Biochemist: The target is a DUF3052 domain-containing protein from Deinococcus: MHLKPELRIQVFGEPQPTPEEHITGNTTADPDAVVAHAHNQQELEALLPDLRGAIKKNTLIWLLYPKGNKAFHRDTIHTFMRTQGLQGTSMISVDKIWSAMRFKMLD

The starting nanobody, numbered sequentially like the target, is: EVQLVESGGGLVQAGGSLGLSCSASGLVFFIFDMGWYRQAPGKQREFVARIDPDGNTNYADTVKGRFTISRDNAKNTVYLQMNSLKPEDTAVYYCSSSLDGYPEYWGQGTLVTVSS

The two are predicted to dock like this:
């Protein structure tokens, strides 16, 4: 009999996902996934140091961003995150308000 | 607490159609792969279909062309449309969610009976 490890999902920014049961133990430990919310470029830049401290090579990385912001959207986010060593790998619609982009670490 | 709740099971005649749904709560739904498995009496649970966050799908060979998996991230729901049903499709159908391709959470199951 093998016990499964609990999934650890660390959330950044607002709004935050409600279910805290996805996060077990210390939130500064190596999470299986990070999920970040940013309404604009300034918020994205503010969360990056903490996000970088949480991720490793295999960590799943998702950023939610609002639909309809002409100054902060898929292309601007992808271009900026690439300068930060993060390559966009997919983009999806979450709901009427939010889109999400998945990233992987370059190198 | 994560909950996956299946619905839509029932009795249907061979050649018929049936739609299953699975409502998820207590998880960040959109980052998970969602899937369906089934277990017939006396048999091991087997893979039926999977859909990833991007909408890419995979099916067991035995259901390709007849079953369609889909998801609605805004409703935290995954669906299985089953067409051209056969008696050998009779099973308890389970919804699953996984991160990194391994199932992590399971529903309680919904029974599908296909009569000839």
């Amino acid at each position: 009999m093998h016990l499964k490890p609990e999934l650890r999902i660390q959330v950044f920014g607002e709004p935050q996902p409600t279910p805290e049961e996805h996060i077990t133990g210390n939130t500064t430990a190596d999470p299986d996934a990070v999920v970040a919310h940013a309404h604009n470029q300034q918020e994205l830049e503010a969360l990056l140091p903490d996000l970088r401290g949480a991720i490793k090579k295999n960590t799943l990385i998702w950023l939610l961003y609002p639909k309809g912001n002409k100054a902060f959207h898929r292309d601007t986010i992808h271009t900026f995150m690439r300068t930060q060593g993060l390559q966009g790998t997919s983009m999806i619609s979450v709901d009427k308000i939010w889109s999400a982009m998945r990233f992987k670490m370059l190198d | 607490e994560v909950q996956l709740v299946e619905s839509g099971g029932g009795l249907v005649q061979a050649g018929g159609s049936l739609g299953l749904s699975c409502s998820a709560s207590g998880l960040v739904f959109f980052i998970f792969d969602m899937g369906w498995y089934r277990q017939a009496p006396g048999k091991q649970r087997e893979f039926v279909a999977r859909i990833d966050p991007d909408g890419n799908t995979n099916y067991a060979d035995t259901v390709k062309g007849r079953f369609t998996i889909s998801r609605d991230n805004a409703k935290n729901t995954v669906y299985l449309q089953m067409n051209s049903l056969k008696p050998e499709d009779t099973a308890v159908y389970y919804c699953s969610s996984s991160l990194d391709g391994y199932p992590e959470y399971w529903g309680q199951g919904t029974l599908v009976t296909v009569s000839s």

Structural biologist: All structures and effects of substitutions here are computational predictions, not measurements.

Biochemist: What does I31N do in the nanobody's CDR1?

Structural biologist: I31 rests against target V35 and W62. Replacing it gives a large predicted loss of binding, with no reliable placement of the nanobody. Asparagine's polar amide probably suits this hydrophobic patch poorly.

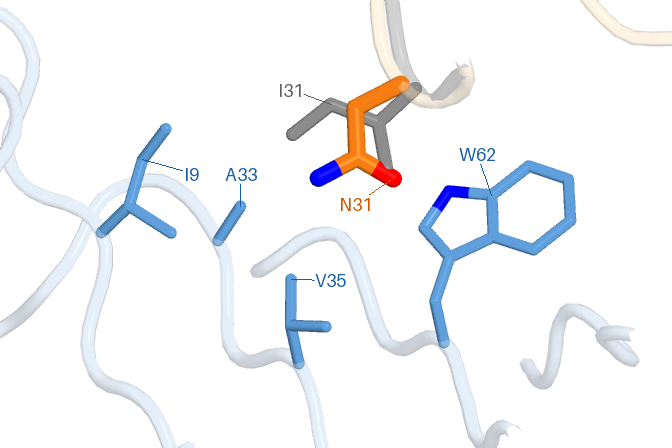
I31N is overlaid on the earlier pose, with the old side chain gray, the new one orange, and target I9, A33, V35 and W62 blue. Only one of the repeated predictions is pictured each time, with dashes for its possible hydrogen bonds; the text counts only contacts that most of the models share.

Biochemist: What about G26Y/V28Y/L99E?

Structural biologist: In CDR1, the G26 backbone hydrogen-bonds to target H22, and V28 grazes target H22 and V35. In CDR3, L99 lies against target L7 and L60. The mutant is predicted to impair binding severely, and its pose is uncertain. Bulky tyrosines or a charge between leucines could be responsible.

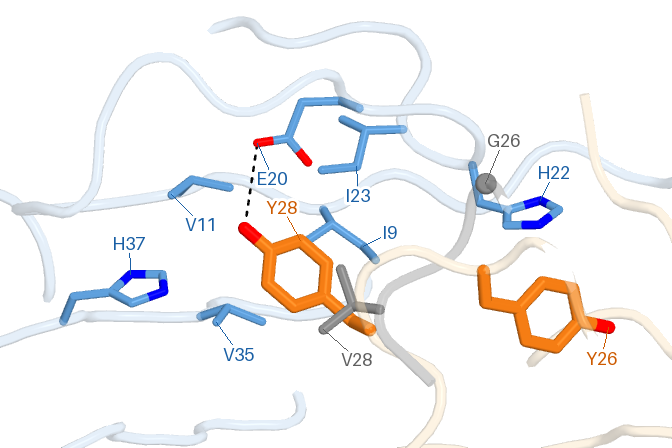
G26Y and V28Y are shown with target E20, H22 and V35.

Biochemist: And F30T, in CDR1?

Structural biologist: F30 nestles among target W62, L64, I92, V94 and A100. Threonine brings a large predicted loss, leaving no dependable complex. It is probably too small and polar for that hydrophobic surface.

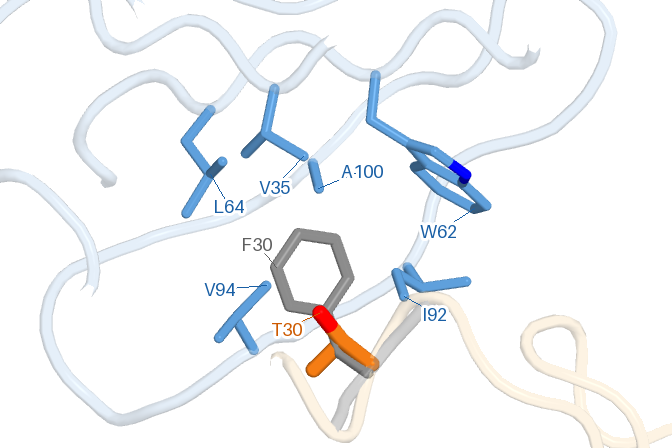
F30T is overlaid on the earlier pose beside target W62, L64, I92, V94 and A100.

Biochemist: How does P53N/Y105I fare?

Structural biologist: P53 in CDR2 contacts target W62, while Y105 in CDR3 contacts target L7. Predicted binding falls sharply, and no clear pose emerges. An amide may be a poor neighbor for the tryptophan ring, but either substitution could be the cause.

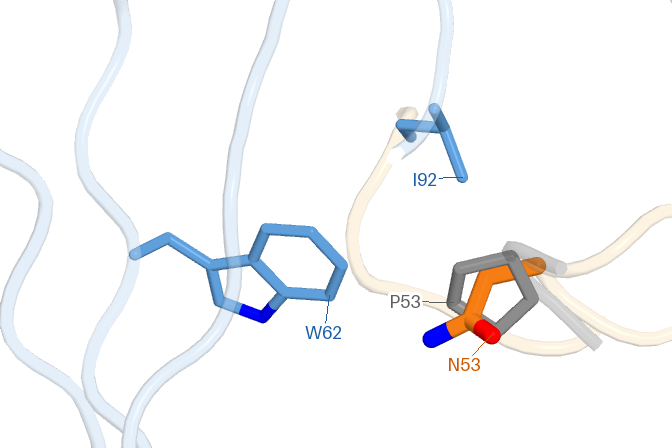
P53N appears with target W62 and I92.

Biochemist: What happens with D100Q in CDR3?

Structural biologist: D100 only brushes target L60. Glutamine gives a predicted gain, making this the best design so far. Q100 settles against that leucine, probably because a longer, uncharged side chain is easier to accommodate beside a hydrocarbon surface.

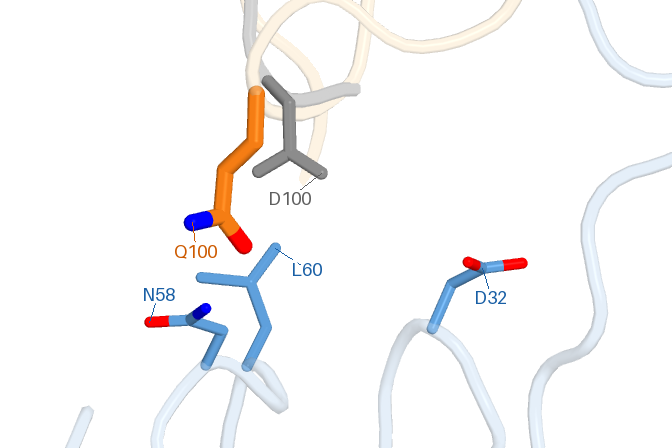
D100Q is shown with target D32, N58 and L60.

Biochemist: Keeping Q100, what does P53V do?

Structural biologist: The proline leans on target W62. With valine, predicted binding is essentially unchanged, so the substitution is not kept. V53 meets the same tryptophan, suggesting that either compact nonpolar residue will serve.

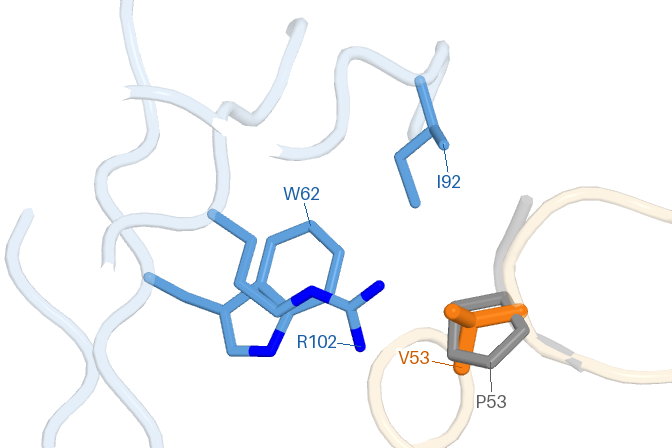
P53V appears beside target W62, I92 and R102.

Biochemist: And P53H/D54E/L99F?

Structural biologist: Binder P53 contacts target W62, binder D54 hydrogen-bonds to target S90, and binder L99 meets target L7 and L60. The result is a large predicted loss, with no trustworthy pose. All three side chains grow, so crowding is plausible, though I cannot say where.

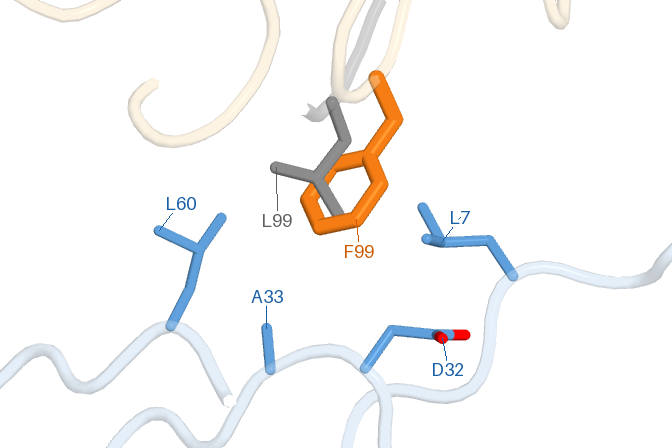
L99F is shown with target L7, D32, A33 and L60.

Biochemist: What if the nanobody carries Q100L?

Structural biologist: Q100 lies against target L60. Leucine is predicted to bind about equally well, so glutamine stays. L100 keeps that contact and also reaches target D32, but extra hydrophobicity apparently offers little here.

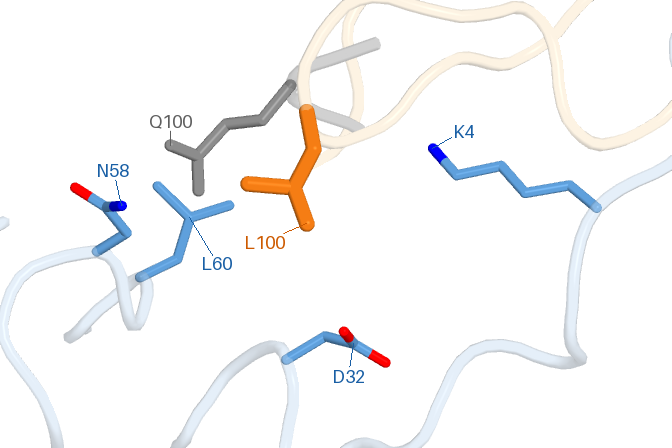
Q100L appears with target K4, D32, N58 and L60.

Biochemist: How about Y102K/P103G in CDR3?

Structural biologist: Both old residues make only glancing contact with target K4. The pair is predicted to improve binding and joins Q100 in the best design so far. K102 forms a salt bridge with target D32, while G103 skims target P5 and L7. Charge pairing is a plausible reason, although glycine may also let the loop settle differently.

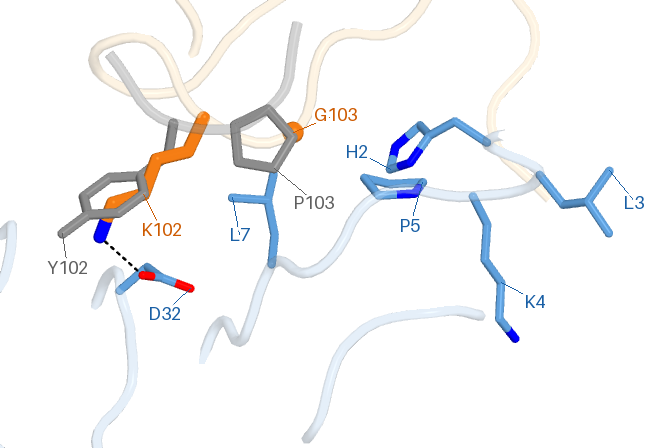
Y102K/P103G is shown with target K4, P5, L7 and D32.

Biochemist: On that background, what does F30I/Y105S do?

Structural biologist: Binder F30 spans target W62, L64, I92, V94 and A100, and binder Y105 touches target L7. Predicted binding holds steady, and neither substitution is kept. I30 retains target L64, I92 and V94, while S105 has no consistent partner. A sizeable aliphatic residue seems sufficient at 30, and the ring at 105 looks dispensable in this combination.

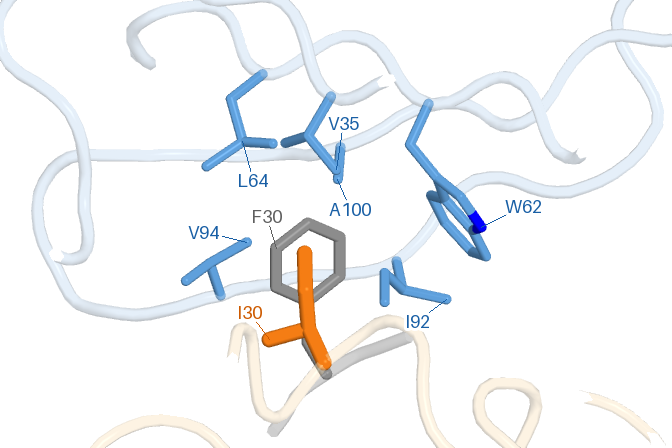
F30I appears among target W62, L64, I92, V94 and A100.

Biochemist: And E104S in CDR3?

Structural biologist: E104 has no lasting target contact in the best design so far. The substitution is neutral in the prediction and is left out. S104 grazes target K4, and binder Q100 gains a hydrogen bond to target R102, but neither contact translates into an advantage.

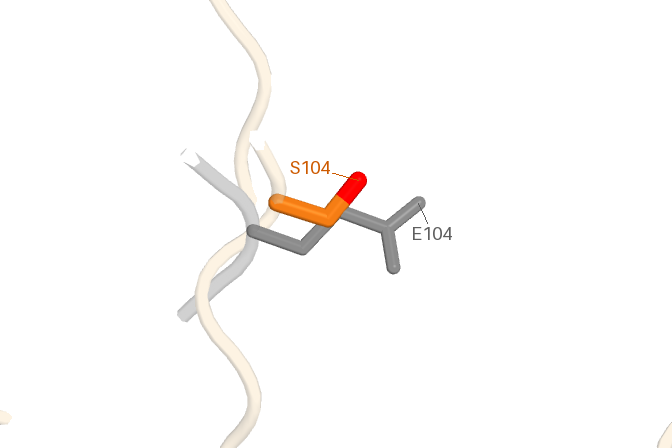
E104S is shown with no target residue close enough to draw.

Biochemist: What comes of I31Y/Y105I?

Structural biologist: Binder I31 sits against target V35 and W62, and binder Y105 against target L7. Together the substitutions are predicted to impair binding greatly, and the arrangement becomes uncertain. Tyrosine may be too bulky at 31, although Y105I could contribute.

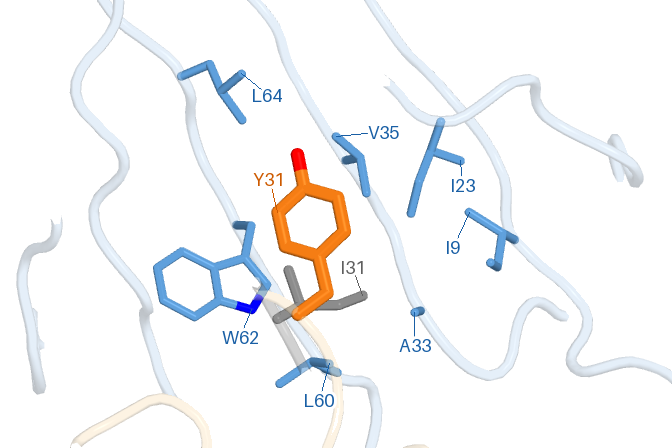
I31Y appears with target I9, V35, L60 and W62.

Biochemist: What about G26T/F30Q?

Structural biologist: Binder G26 now just brushes target E20, while binder F30 occupies the patch around target W62, L64 and I92. There is a large predicted loss, without a reliable pose. As with F30T, a polar residue in that patch is the likely problem, but G26T is not tested separately.

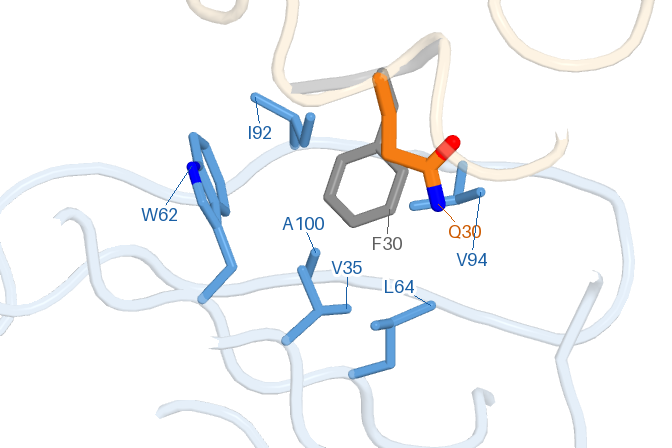
F30Q is overlaid on the earlier pose with target W62, L64, I92, V94 and A100.

Biochemist: How does the nanobody respond to K102G?

Structural biologist: K102 makes the salt bridge to target D32. Removing it is predicted to impair binding, so lysine stays. G102 manages only a light touch on target L7. This suggests the lysine itself matters, though added loop flexibility could also cost something.

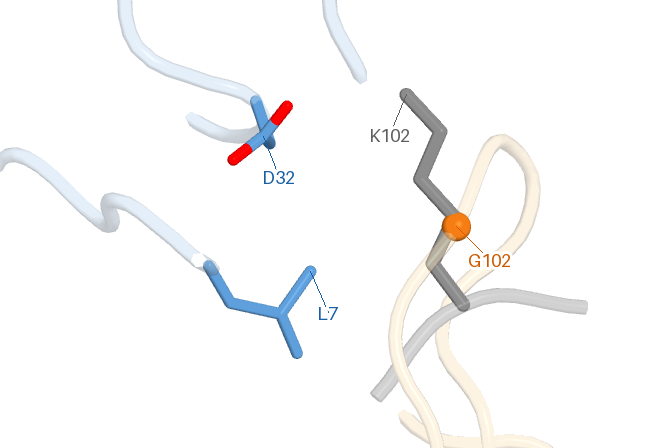
K102G is shown with target L7 and D32.

Biochemist: And I31Y/P53V?

Structural biologist: Both original residues contact target W62, and I31 also meets target V35. A large predicted loss follows, with no convincing placement. Because P53V alone is neutral on an earlier background and both I31Y mutants fare badly, suspicion falls on the tyrosine's bulk.

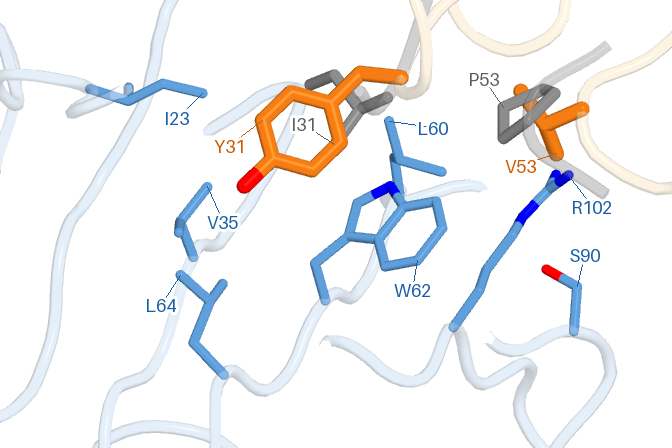
I31Y/P53V appears with target V35, L60, W62 and S90.

Biochemist: What does D54N/L99S do?

Structural biologist: Binder D54 hydrogen-bonds to target S90, and binder L99 lies against target L7 and L60. This mutant shows a predicted loss. N54 only skims target S90, M91 and I92, and S99 keeps target L7 but loses L60. In CDR1, I31 loses its packing with target V35, and F32 with target I9.

Binder K102 now rests against target L7 and D32, and binder G103 makes a backbone hydrogen bond with target P5. These apparently cannot offset the lost hydrogen bond and packing, though the two substitutions' shares are unknown.

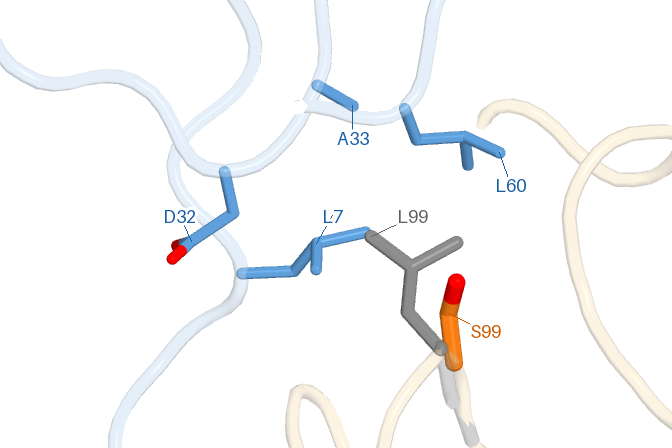
L99S is shown with target L7, D32, A33 and L60.

Biochemist: How does V28I/P53V/S98D fare?

Structural biologist: Binder V28 grazes target V35, binder P53 contacts target W62, and S98 in CDR3 has no regular partner. The combination gives a predicted gain and is kept. I28 fits more closely against target V35, V53 maintains the tryptophan contact, and D98 still lacks a stable target contact. Binder K102 trades its salt bridge for packing against target D32 and L60 and a hydrogen bond to the backbone of target N58. Isoleucine's extra carbon or the rearranged lysine may help, but no single substitution can take the credit.

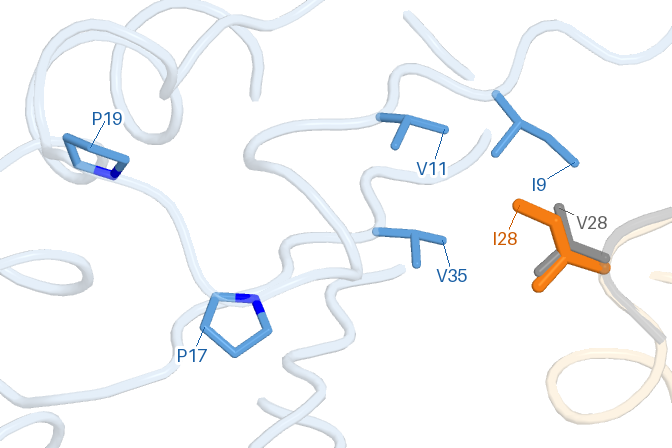
V28I appears with target I9, V11, P19 and V35.

Biochemist: Which design is best overall?

Structural biologist: That one, carrying V28I/P53V/S98D/D100Q/Y102K/P103G. It shows a large predicted gain over the start, with a confidently modelled interface. Its sequence is: EVQLVESGGGLVQAGGSLGLSCSASGLIFFIFDMGWYRQAPGKQREFVARIDVDGNTNYADTVKGRFTISRDNAKNTVYLQMNSLKPEDTAVYYCSSDLQGKGEYWGQGTLVTVSS

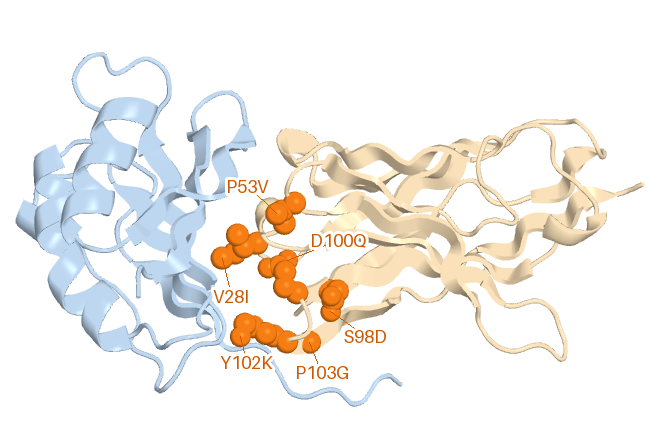
The final complex shows the target in pale blue and the binder in pale orange, with side chains that differ from the start as orange spheres.

Biochemist: So what does this target want from a binder?

Structural biologist: The predictions favor well-fitted hydrophobic side chains over its nonpolar strands. CDR1 supplies most of them: F30 in the patch around target W62, L64 and I92, I31 against target V35 and W62, I28 against target V35, and F32 against target L7 and I9. Position 30 also accepts isoleucine, at least alongside Y105S. Binder position 53 suits proline or valine, and leucine at 99 bridges target L7 and L60.

Around that core, they favor uncharged glutamine or leucine at binder position 100 and lysine at 102, near target D32 and N58. The best design also keeps hydrogen bonds from binder D54 to target S90, and from framework N73 and A74 to the backbone of target S93 and V94, although those framework positions are never varied.

The predictions argue against polar residues at binder positions 30 and 31, and against replacing K102 with glycine. Tyrosine at 31, asparagine or histidine at 53, and departures from D54 or L99 also look unfavorable, though that evidence comes only from combined substitutions.